# Side-chain mutations in a minibinder against a lipocalin-like protein

The starting design was a 63-residue minibinder that laid two helices against a lipocalin-like domain-containing protein from Bacteroidota.

Target sequence: MKKITTYIILLFFVFSCNDDDINNDQFLGTWSLINYQCCKFSPEIFSPERINYTFFPNFSLDVQITGELGNESLVPIQENGIYSYSLELNKITIDGREYDYSFEEDLLILMDNPEADGPIIIFTKN

Starting binder sequence: SHLSKEEMKKIAIRITRPAIKIIQEIQKKYGPKLSQIKDPNAKKLVEILYGIFRFNRRILALR

A model of the two together, with the target as the first chain:
């Protein structure tokens, strides 16, 4: 009786330890893009809630831009709409473009080869 | 004082945040472009803050 119960508990723990899925929980909700830095161009700084990314559990992304971006803006998504995203370990692909991601407090930071003049994108959580 | 790469990256991000807020306030008054800042002291401040972004970029690129 006790041995059988012990084996069942151990099996249960083994299955639980094997569930190391990449989940999107930290991304869910609405994020404001507040800073875009790329290449040799001047950084772009946006007011909160001007450019909103909403990540949904189904791996869709709603992008809402209030007003017009200037013709010189280099932000990667320039039109309102529904896009897709996917996750790998420490990487997010948004609309076919891959970034390393990190979270710091209420900030989300995306980077694509910043050492080779690739972009850095900073979001704040709403 | 042997800061790890991760600690340096966190500090770089935390320093960037107030710089962004200062620029946001200046942009409310003048507009989003550096050329639109008519006050030379405010323009110089934004140029200095852009330099902070360039420096922090090197920290954030650490492997």
């Amino acid at each position: 009786m006790k041995k059988i119960t012990t084996y069942i508990i151990l099996l249960f723990f083994v299955f639980s330890c094997n569930d190391d899925d990449i989940n999107n929980d930290q991304f869910l909700g609405t994020w404001s893009l507040i800073n875009y830095q790329c290449c040799k161009f001047s950084p772009e700084i946006f007011s909160p809630e001007r450019i909103n990314y909403t990540f949904f559990p189904n791996f869709s992304l709603d992008v809402q831009i209030t007003g017009e971006l200037g013709n010189e803006s280099l932000v990667p998504i320039q039109e309102n709409g529904i896009y897709s995203y996917s996750l790998e370990l420490n990487k997010i692909t948004i609309d076919g473009r891959e970034y390393d991601y990190s979270f710091e407090e209420d900030l989300l930071i995306l980077m694509d080869n910043p050492e080779a003049d690739g972009p850095i994108i900073i979001f704040t959580k709403n | 004082s042997h800061l790890s790469k991760e600690e340096m990256k966190k500090i770089a991000i935390r320093i960037t945040r107030p710089a962004i807020k200062i620029i946001q306030e200046i942009q409310k008054k003048y507009g989003p472009k550096l050329s639109q800042i008519k006050d030379p002291n405010a323009k110089k401040l934004v140029e200095i803050l852009y330099g902070i972004f360039r420096f922090n970029r090197r920290i954030l690129a650490l492997r």

All structures and effects on binding described here were computed, and none was tested experimentally.

On the binder's first helix, Arg14 and Arg17 formed salt bridges with the target's acidic Glu104–Asp106 stretch, while Gln24 and Gln27 hydrogen-bonded to the target backbone at Phe46 and Ile45. On the second helix, Phe53 covered the target's Gln37, Pro43 and Ile45, and Arg57 reached across target Ile120 to the backbone of Gly118. Each variant was made from the best design so far, the incumbent, and compared with it.

## Ile23Val and Gly51Met

The Ile23Val/Gly51Met mutant was expected to bind about as well as the starting design. Valine, though one carbon smaller, still touched the target's Ile45, and position 51 had no stable target contact with either residue. Binder Arg57 gained a salt bridge to target Asp117 without evident benefit. Neither mutation was retained.

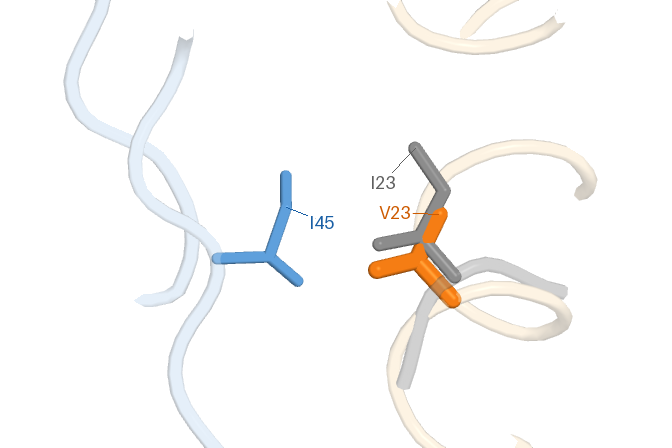
Ile23Val beside target Ile45, with the old side chain in gray, the new one in orange and the target residue in blue. In every panel, a dashed line is a polar contact in that particular model; only those that persist from model to model count as bonds in the text.

## Glu47Leu and Phe53Met

In silico, the Glu47Leu/Phe53Met variant's affinity improved over the incumbent's. Methionine kept the ring's contacts with target Pro43 and Ile45 but released Gln37, which binder Arg57 now touched, and binder Tyr50 reached Ile45. A flexible side chain may have let its neighbors settle, although Leu47, away from the interface, could also have contributed. Both mutations were carried forward.

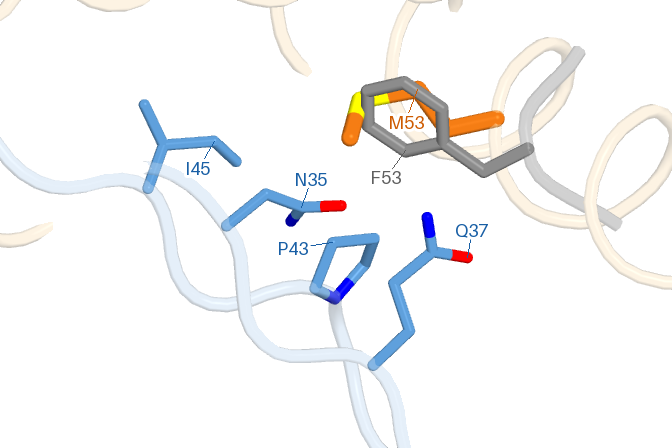
Phe53Met near target Asn35, Gln37, Pro43 and Ile45.

## Met53Ala and Arg54Ile

Against the incumbent, Met53Ala with Arg54Ile likely lost heavily on binding. The complex could not be modeled with confidence, so the new contacts were unknown. The mutations removed both the methionine covering target Pro43 and Ile45 and the arginine hydrogen-bonded to target Ser42, and either loss might have been responsible.

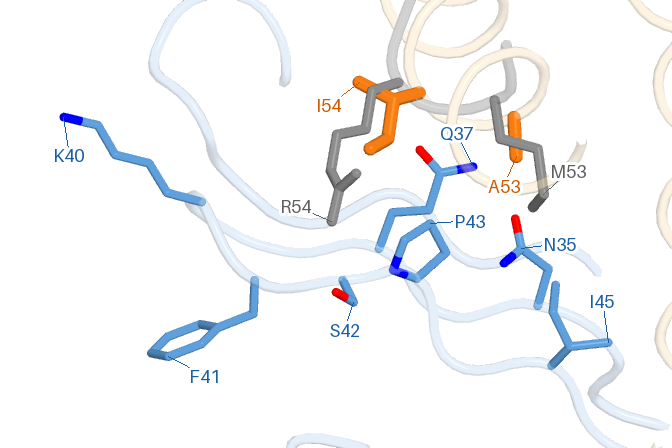
Met53Ala and Arg54Ile with target Gln37, Ser42, Pro43 and Ile45.

## Gln27Phe and Arg57Val

Gln27Phe with Arg57Val was predicted to make the binder far less potent than the incumbent. Phenylalanine only grazed target Ile45, whose backbone the glutamine had hydrogen-bonded. Valine still touched target Gln37 and Ile120 but gave up the bonds to the backbone of Asp117 and Gly118. Nonpolar side chains cannot replace such bonds, which plausibly explained the loss.

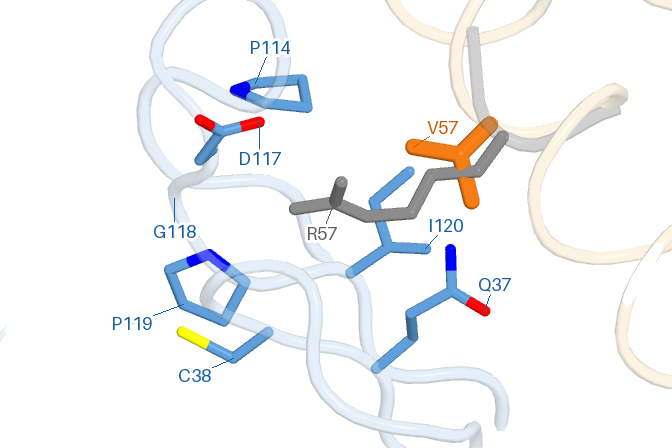
Arg57Val near target Gln37, Asp117, Gly118 and Ile120.

## Lys10Ile, Ile13Phe and Tyr50Phe

The modeled effect of Lys10Ile, Ile13Phe and Tyr50Phe was to reduce binding sharply. Ile10 lost the lysine's slight contact with target Glu104, whereas Phe13 preserved contact with Glu104 and Ile109. Without its hydroxyl, residue 50 still lay against the target's Ser42 and Pro43 but no longer met Ile45. Binder Arg57 also lost contacts, and no single cause could be assigned.

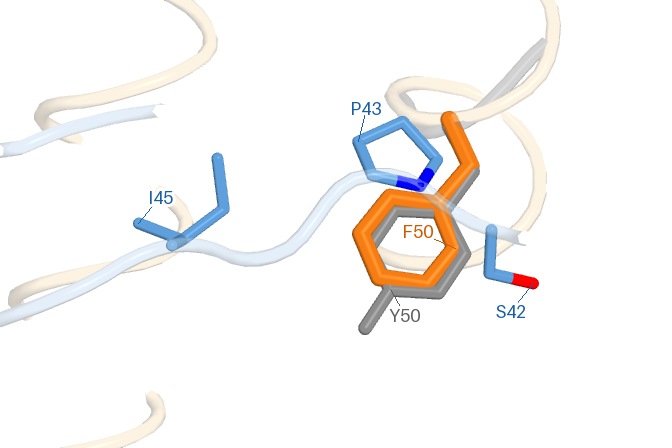
Tyr50Phe beside target Ser42, Pro43 and Ile45.

## Arg17Tyr, Ile23Val and Leu60Ile

The Arg17Tyr/Ile23Val/Leu60Ile mutant was expected to bind more avidly than the incumbent. Tyrosine surrendered the salt bridges to target Glu105 and Asp106, kept Leu107 and added Ile34, suggesting that nonpolar contact could substitute for exposed charge pairs. Val23 and Ile60 maintained their predecessors' contacts with target Ile45 and Ile120, respectively. All three were carried forward, with the credit undivided.

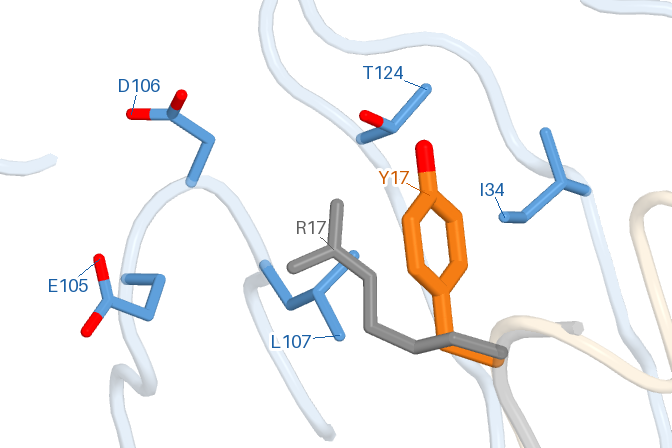
Arg17Tyr among target Ile34, Glu105, Asp106 and Leu107.

## Lys10Asn, Arg54Phe and Arg57Met

In silico, the Lys10Asn/Arg54Phe/Arg57Met variant's affinity fell far below the incumbent's. Asn10 merely brushed target Glu104, and Phe54 was as marginal at the interface as the arginine had been. Met57 added contact with target Ile122 but could not hydrogen-bond to the Gly118 backbone. Losing that bond, along with positive charge facing an acidic target, may have outweighed the extra packing.

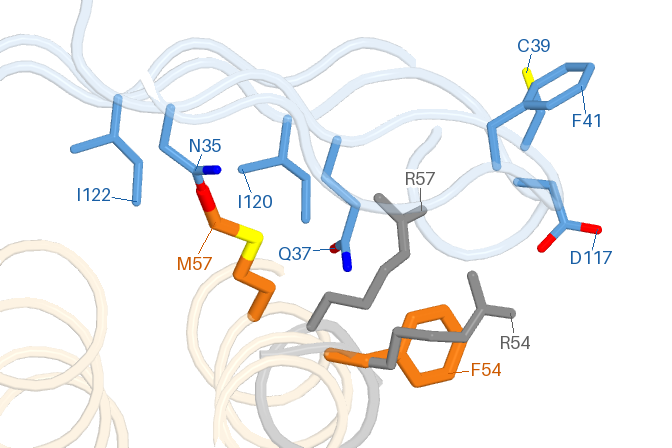
Arg57Met and Arg54Phe near target Gln37, Phe41, Ile120 and Ile122.

## Lys10Arg, Ser35Glu and Arg57Lys

Against the incumbent, the combination of Lys10Arg, Ser35Glu and Arg57Lys likely won on binding. Arg10 stayed against target Glu104, and Lys57 reproduced the arginine's contacts with target Gln37 and Ile120 and its bond to the Gly118 backbone. Glu35, in the binder's loop, made no lasting target contact. The unchanged contacts did not explain the gain, and all three mutations entered the incumbent.

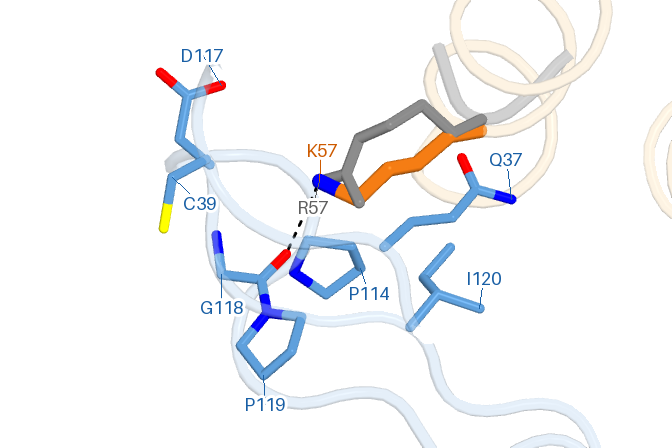
Arg57Lys near target Gln37, Gly118 and Ile120.

## Tyr30His, Lys43Arg and Lys44Glu

Tyr30His, Lys43Arg and Lys44Glu were predicted to leave the binder about as potent as the incumbent. None of these positions engaged the target consistently, before or after. A salt bridge appeared between binder Arg10 and target Glu104 without shifting the outcome, and the mutations were set aside.

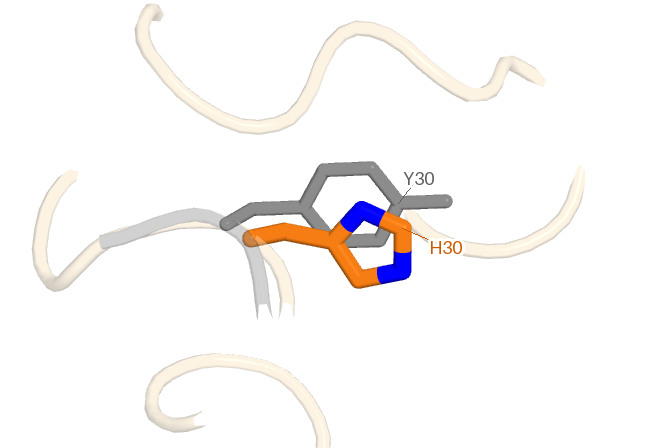
Tyr30His, with no target residue close enough to be drawn.

## Arg54Trp and Ala61His

The computed effect of Arg54Trp with Ala61His was a large reduction in binding. Tryptophan rested on target Phe41 and Pro43, replacing the arginine's hydrogen bonds to the backbone of Lys40 and Phe41. His61 touched target Pro114 and Glu115 as alanine had, but binder Arg63 lost its salt bridge to Glu115. The added aromatic bulk apparently did not compensate for these polar interactions.

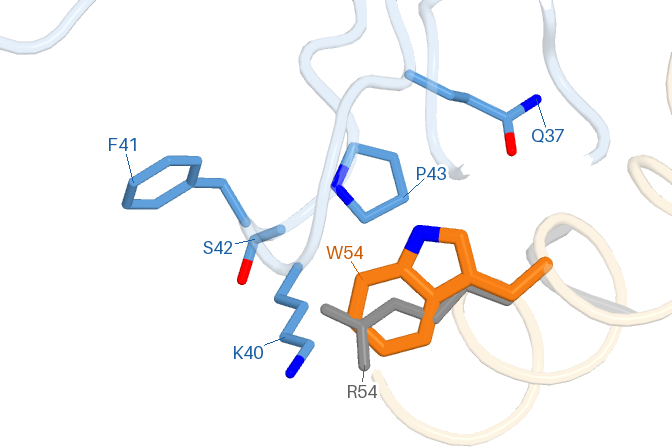
Arg54Trp beside target Lys40, Phe41 and Pro43.

## Lys33Asn and Lys57Asn

The Lys33Asn/Lys57Asn mutant was expected to bind far less avidly than the incumbent. In the binder's loop, Asn33 forfeited a salt bridge to target Glu72. Asn57 hydrogen-bonded to target Gln37 instead of the Gly118 backbone, and binder Ile60 lost contact with target Ile120. Asparagine was probably too short to reach Gly118, though the loop mutation may have shared the blame.

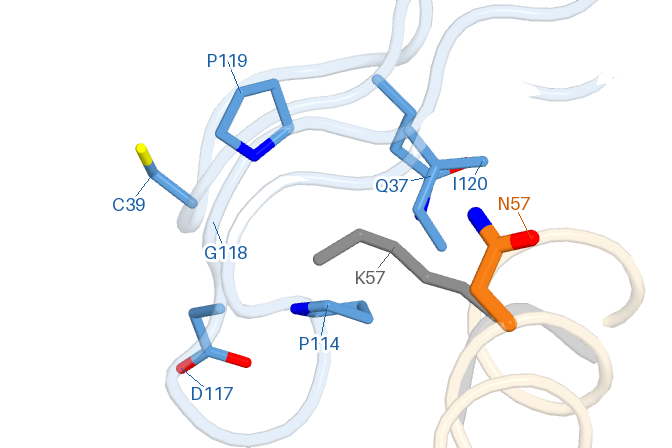
Lys57Asn near target Gln37, Gly118 and Ile120.

## Pro18Ile and Tyr30His

In silico, the Pro18Ile/Tyr30His variant's affinity rose above the incumbent's. Neither position made stable target contact, and binder Lys57 even lost touch with target Gln37. Proline lacks the backbone NH that a helix needs, so replacing it may have regularized the first helix. Tyr30His had earlier appeared in a neutral variant, which hinted at Pro18Ile without isolating it. Both were carried forward.

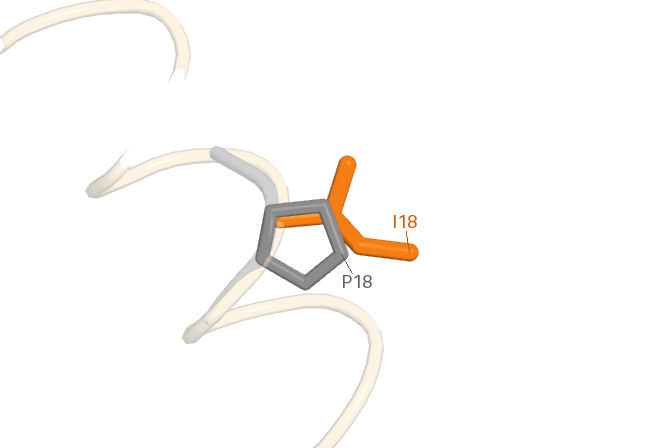
Pro18Ile, with no target residue near enough to appear.

## Arg10Asp and Arg54Ala

Against the incumbent, Arg10Asp with Arg54Ala likely lost on binding. Aspartate put a negative charge close to target Glu104, where arginine had rested, and was presumably repelled. Arg54 had lightly touched target Gln37 and the Lys40–Pro43 loop, whereas alanine only skimmed Gln37. Binder Gln24 also lost contact with target Pro48.

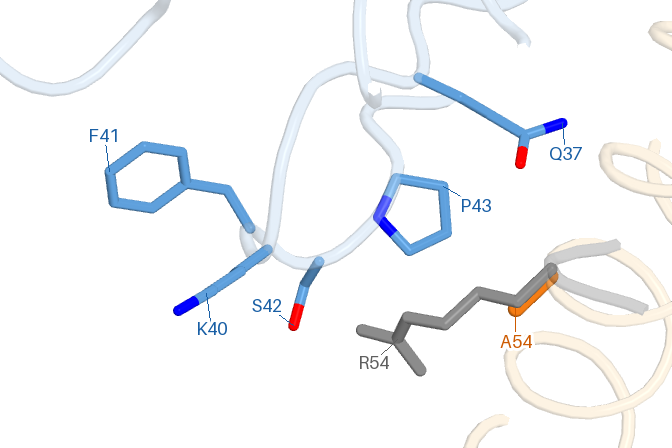
Arg54Ala beside target Gln37 and the Lys40–Pro43 loop.

## Arg10Lys, Thr16Leu and Glu35Ser

Arg10Lys, Thr16Leu and Glu35Ser were predicted to render the binder much less potent than the incumbent. Lys10 still met target Glu104, and position 35 remained off the interface. Thr16 had grazed target Asn35, Gln37 and Ile122, while leucine pressed on Ile122 alone. The larger side chain may have crowded a partly polar site, but the contacts offered no clear explanation.

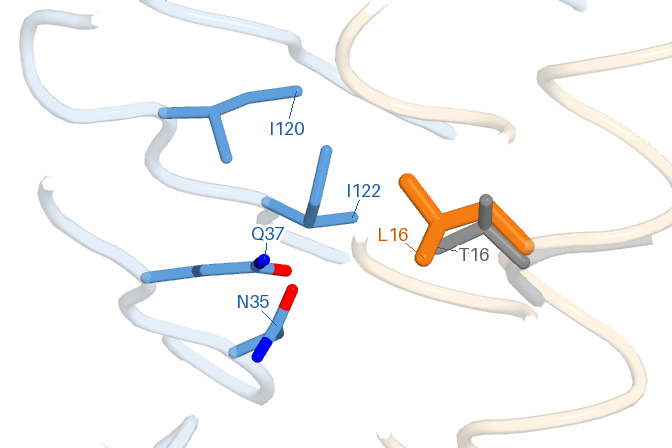
Thr16Leu near target Asn35, Gln37 and Ile122.

## Arg10Lys, Thr16Leu and Lys57Arg

The modeled effect of Arg10Lys, Thr16Leu and Lys57Arg was a steep drop in binding. Leu16 again met target Ile122, but Lys10 now lost target Glu104. Arg57 kept the bond to the Gly118 backbone, while binder Gln24 released target Ser47 and Pro48. The repeated loss cast suspicion on the shared Arg10Lys and Thr16Leu mutations without distinguishing between them.

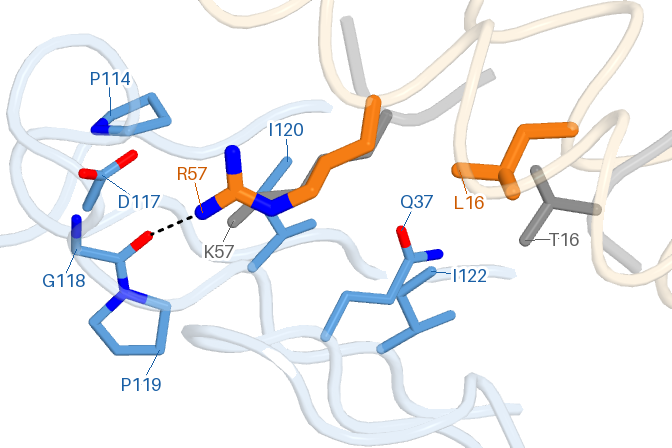
Lys57Arg and Thr16Leu near target Gln37, Gly118, Ile120 and Ile122.

## Ile20Leu and Lys33Tyr

The Ile20Leu/Lys33Tyr mutant was expected to bind much more weakly than the incumbent. Leucine kept target Ile34 and Asn35 and added Ile45, while binder Gln24 lost target Ser47. Lys33 had no persistent contact in this incumbent, and tyrosine only brushed target Arg50, Glu68 and Leu69. These modest changes did not account for so large a loss.

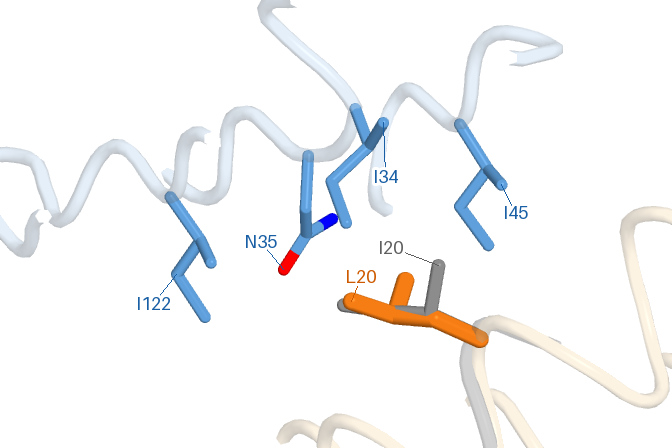
Ile20Leu among target Ile34, Asn35, Ile45 and Ile122.

## Arg14Lys, Tyr17Arg and Lys57Arg

In silico, the Arg14Lys/Tyr17Arg/Lys57Arg variant's affinity was on par with the incumbent's. Lys14 lost the salt bridge to target Glu105, but Arg17 paired with Glu105 and Asp106 while giving up Ile34. Arg57 added hydrogen bonds to the target backbone at Gln37 and Pro114, and binder Ile60 lost target Ile120. Gains and losses may have canceled, and the incumbent stood.

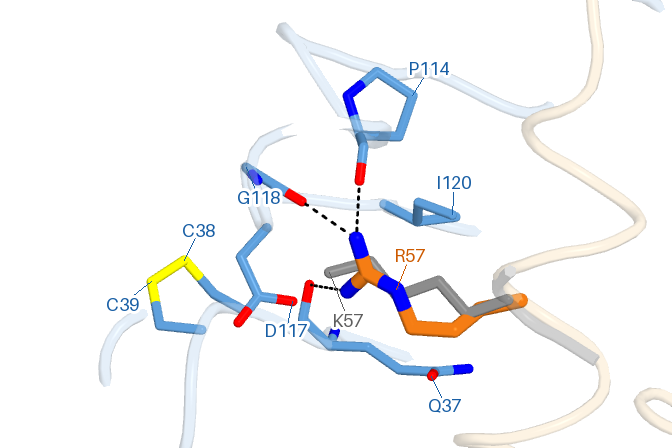
Lys57Arg near target Gln37, Pro114, Gly118 and Ile120.

## The resulting design

The best design overall was the Pro18Ile/Tyr30His variant, which also carried Lys10Arg, Arg17Tyr, Ile23Val, Ser35Glu, Glu47Leu, Phe53Met, Arg57Lys and Leu60Ile. It was predicted to bind far better than the starting design, through a confidently modeled interface.

Final binder sequence: SHLSKEEMKRIAIRITYIAIKIVQEIQKKHGPKLEQIKDPNAKKLVLILYGIMRFNKRIIALR

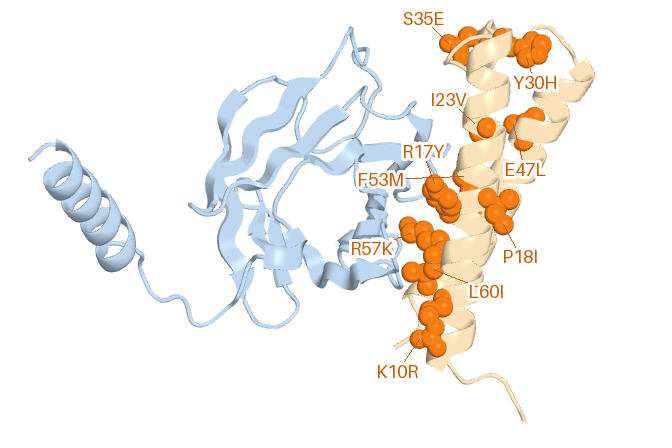
The final complex, with the target in pale blue, the binder in pale orange and side chains that differ from the start as orange spheres.

## What the target wants from a binder

Because mutations always came in groups, these preferences were inferences. Along the first helix, the predictions favored positive charge facing the target's Glu104 and Glu105, supplied by Arg10 and Arg14. Position 17 accommodated either tyrosine against target Ile34 and Leu107 or arginine paired with the acidic stretch. Branched aliphatic residues suited binder positions 13, 20 and 23, facing target Ile109, Ile34 and Ile45, respectively, while Gln24 and Gln27 bonded to the target backbone.

On the second helix, the predictions favored Tyr50 and Met53 over target Pro43 and Ile45, Ile60 against Ile120, and a small Ala61 beside Pro114. Position 57 called for a long, positively charged hydrogen-bond donor, lysine or arginine, to reach the Gly118 backbone. Arg54 also appeared worth keeping, since every variant that replaced it fared worse.

The predictions argued against negative charge near target Glu104, against trading backbone hydrogen bonds for nonpolar contact and, more tentatively, against leucine at binder position 16 and proline within the first helix.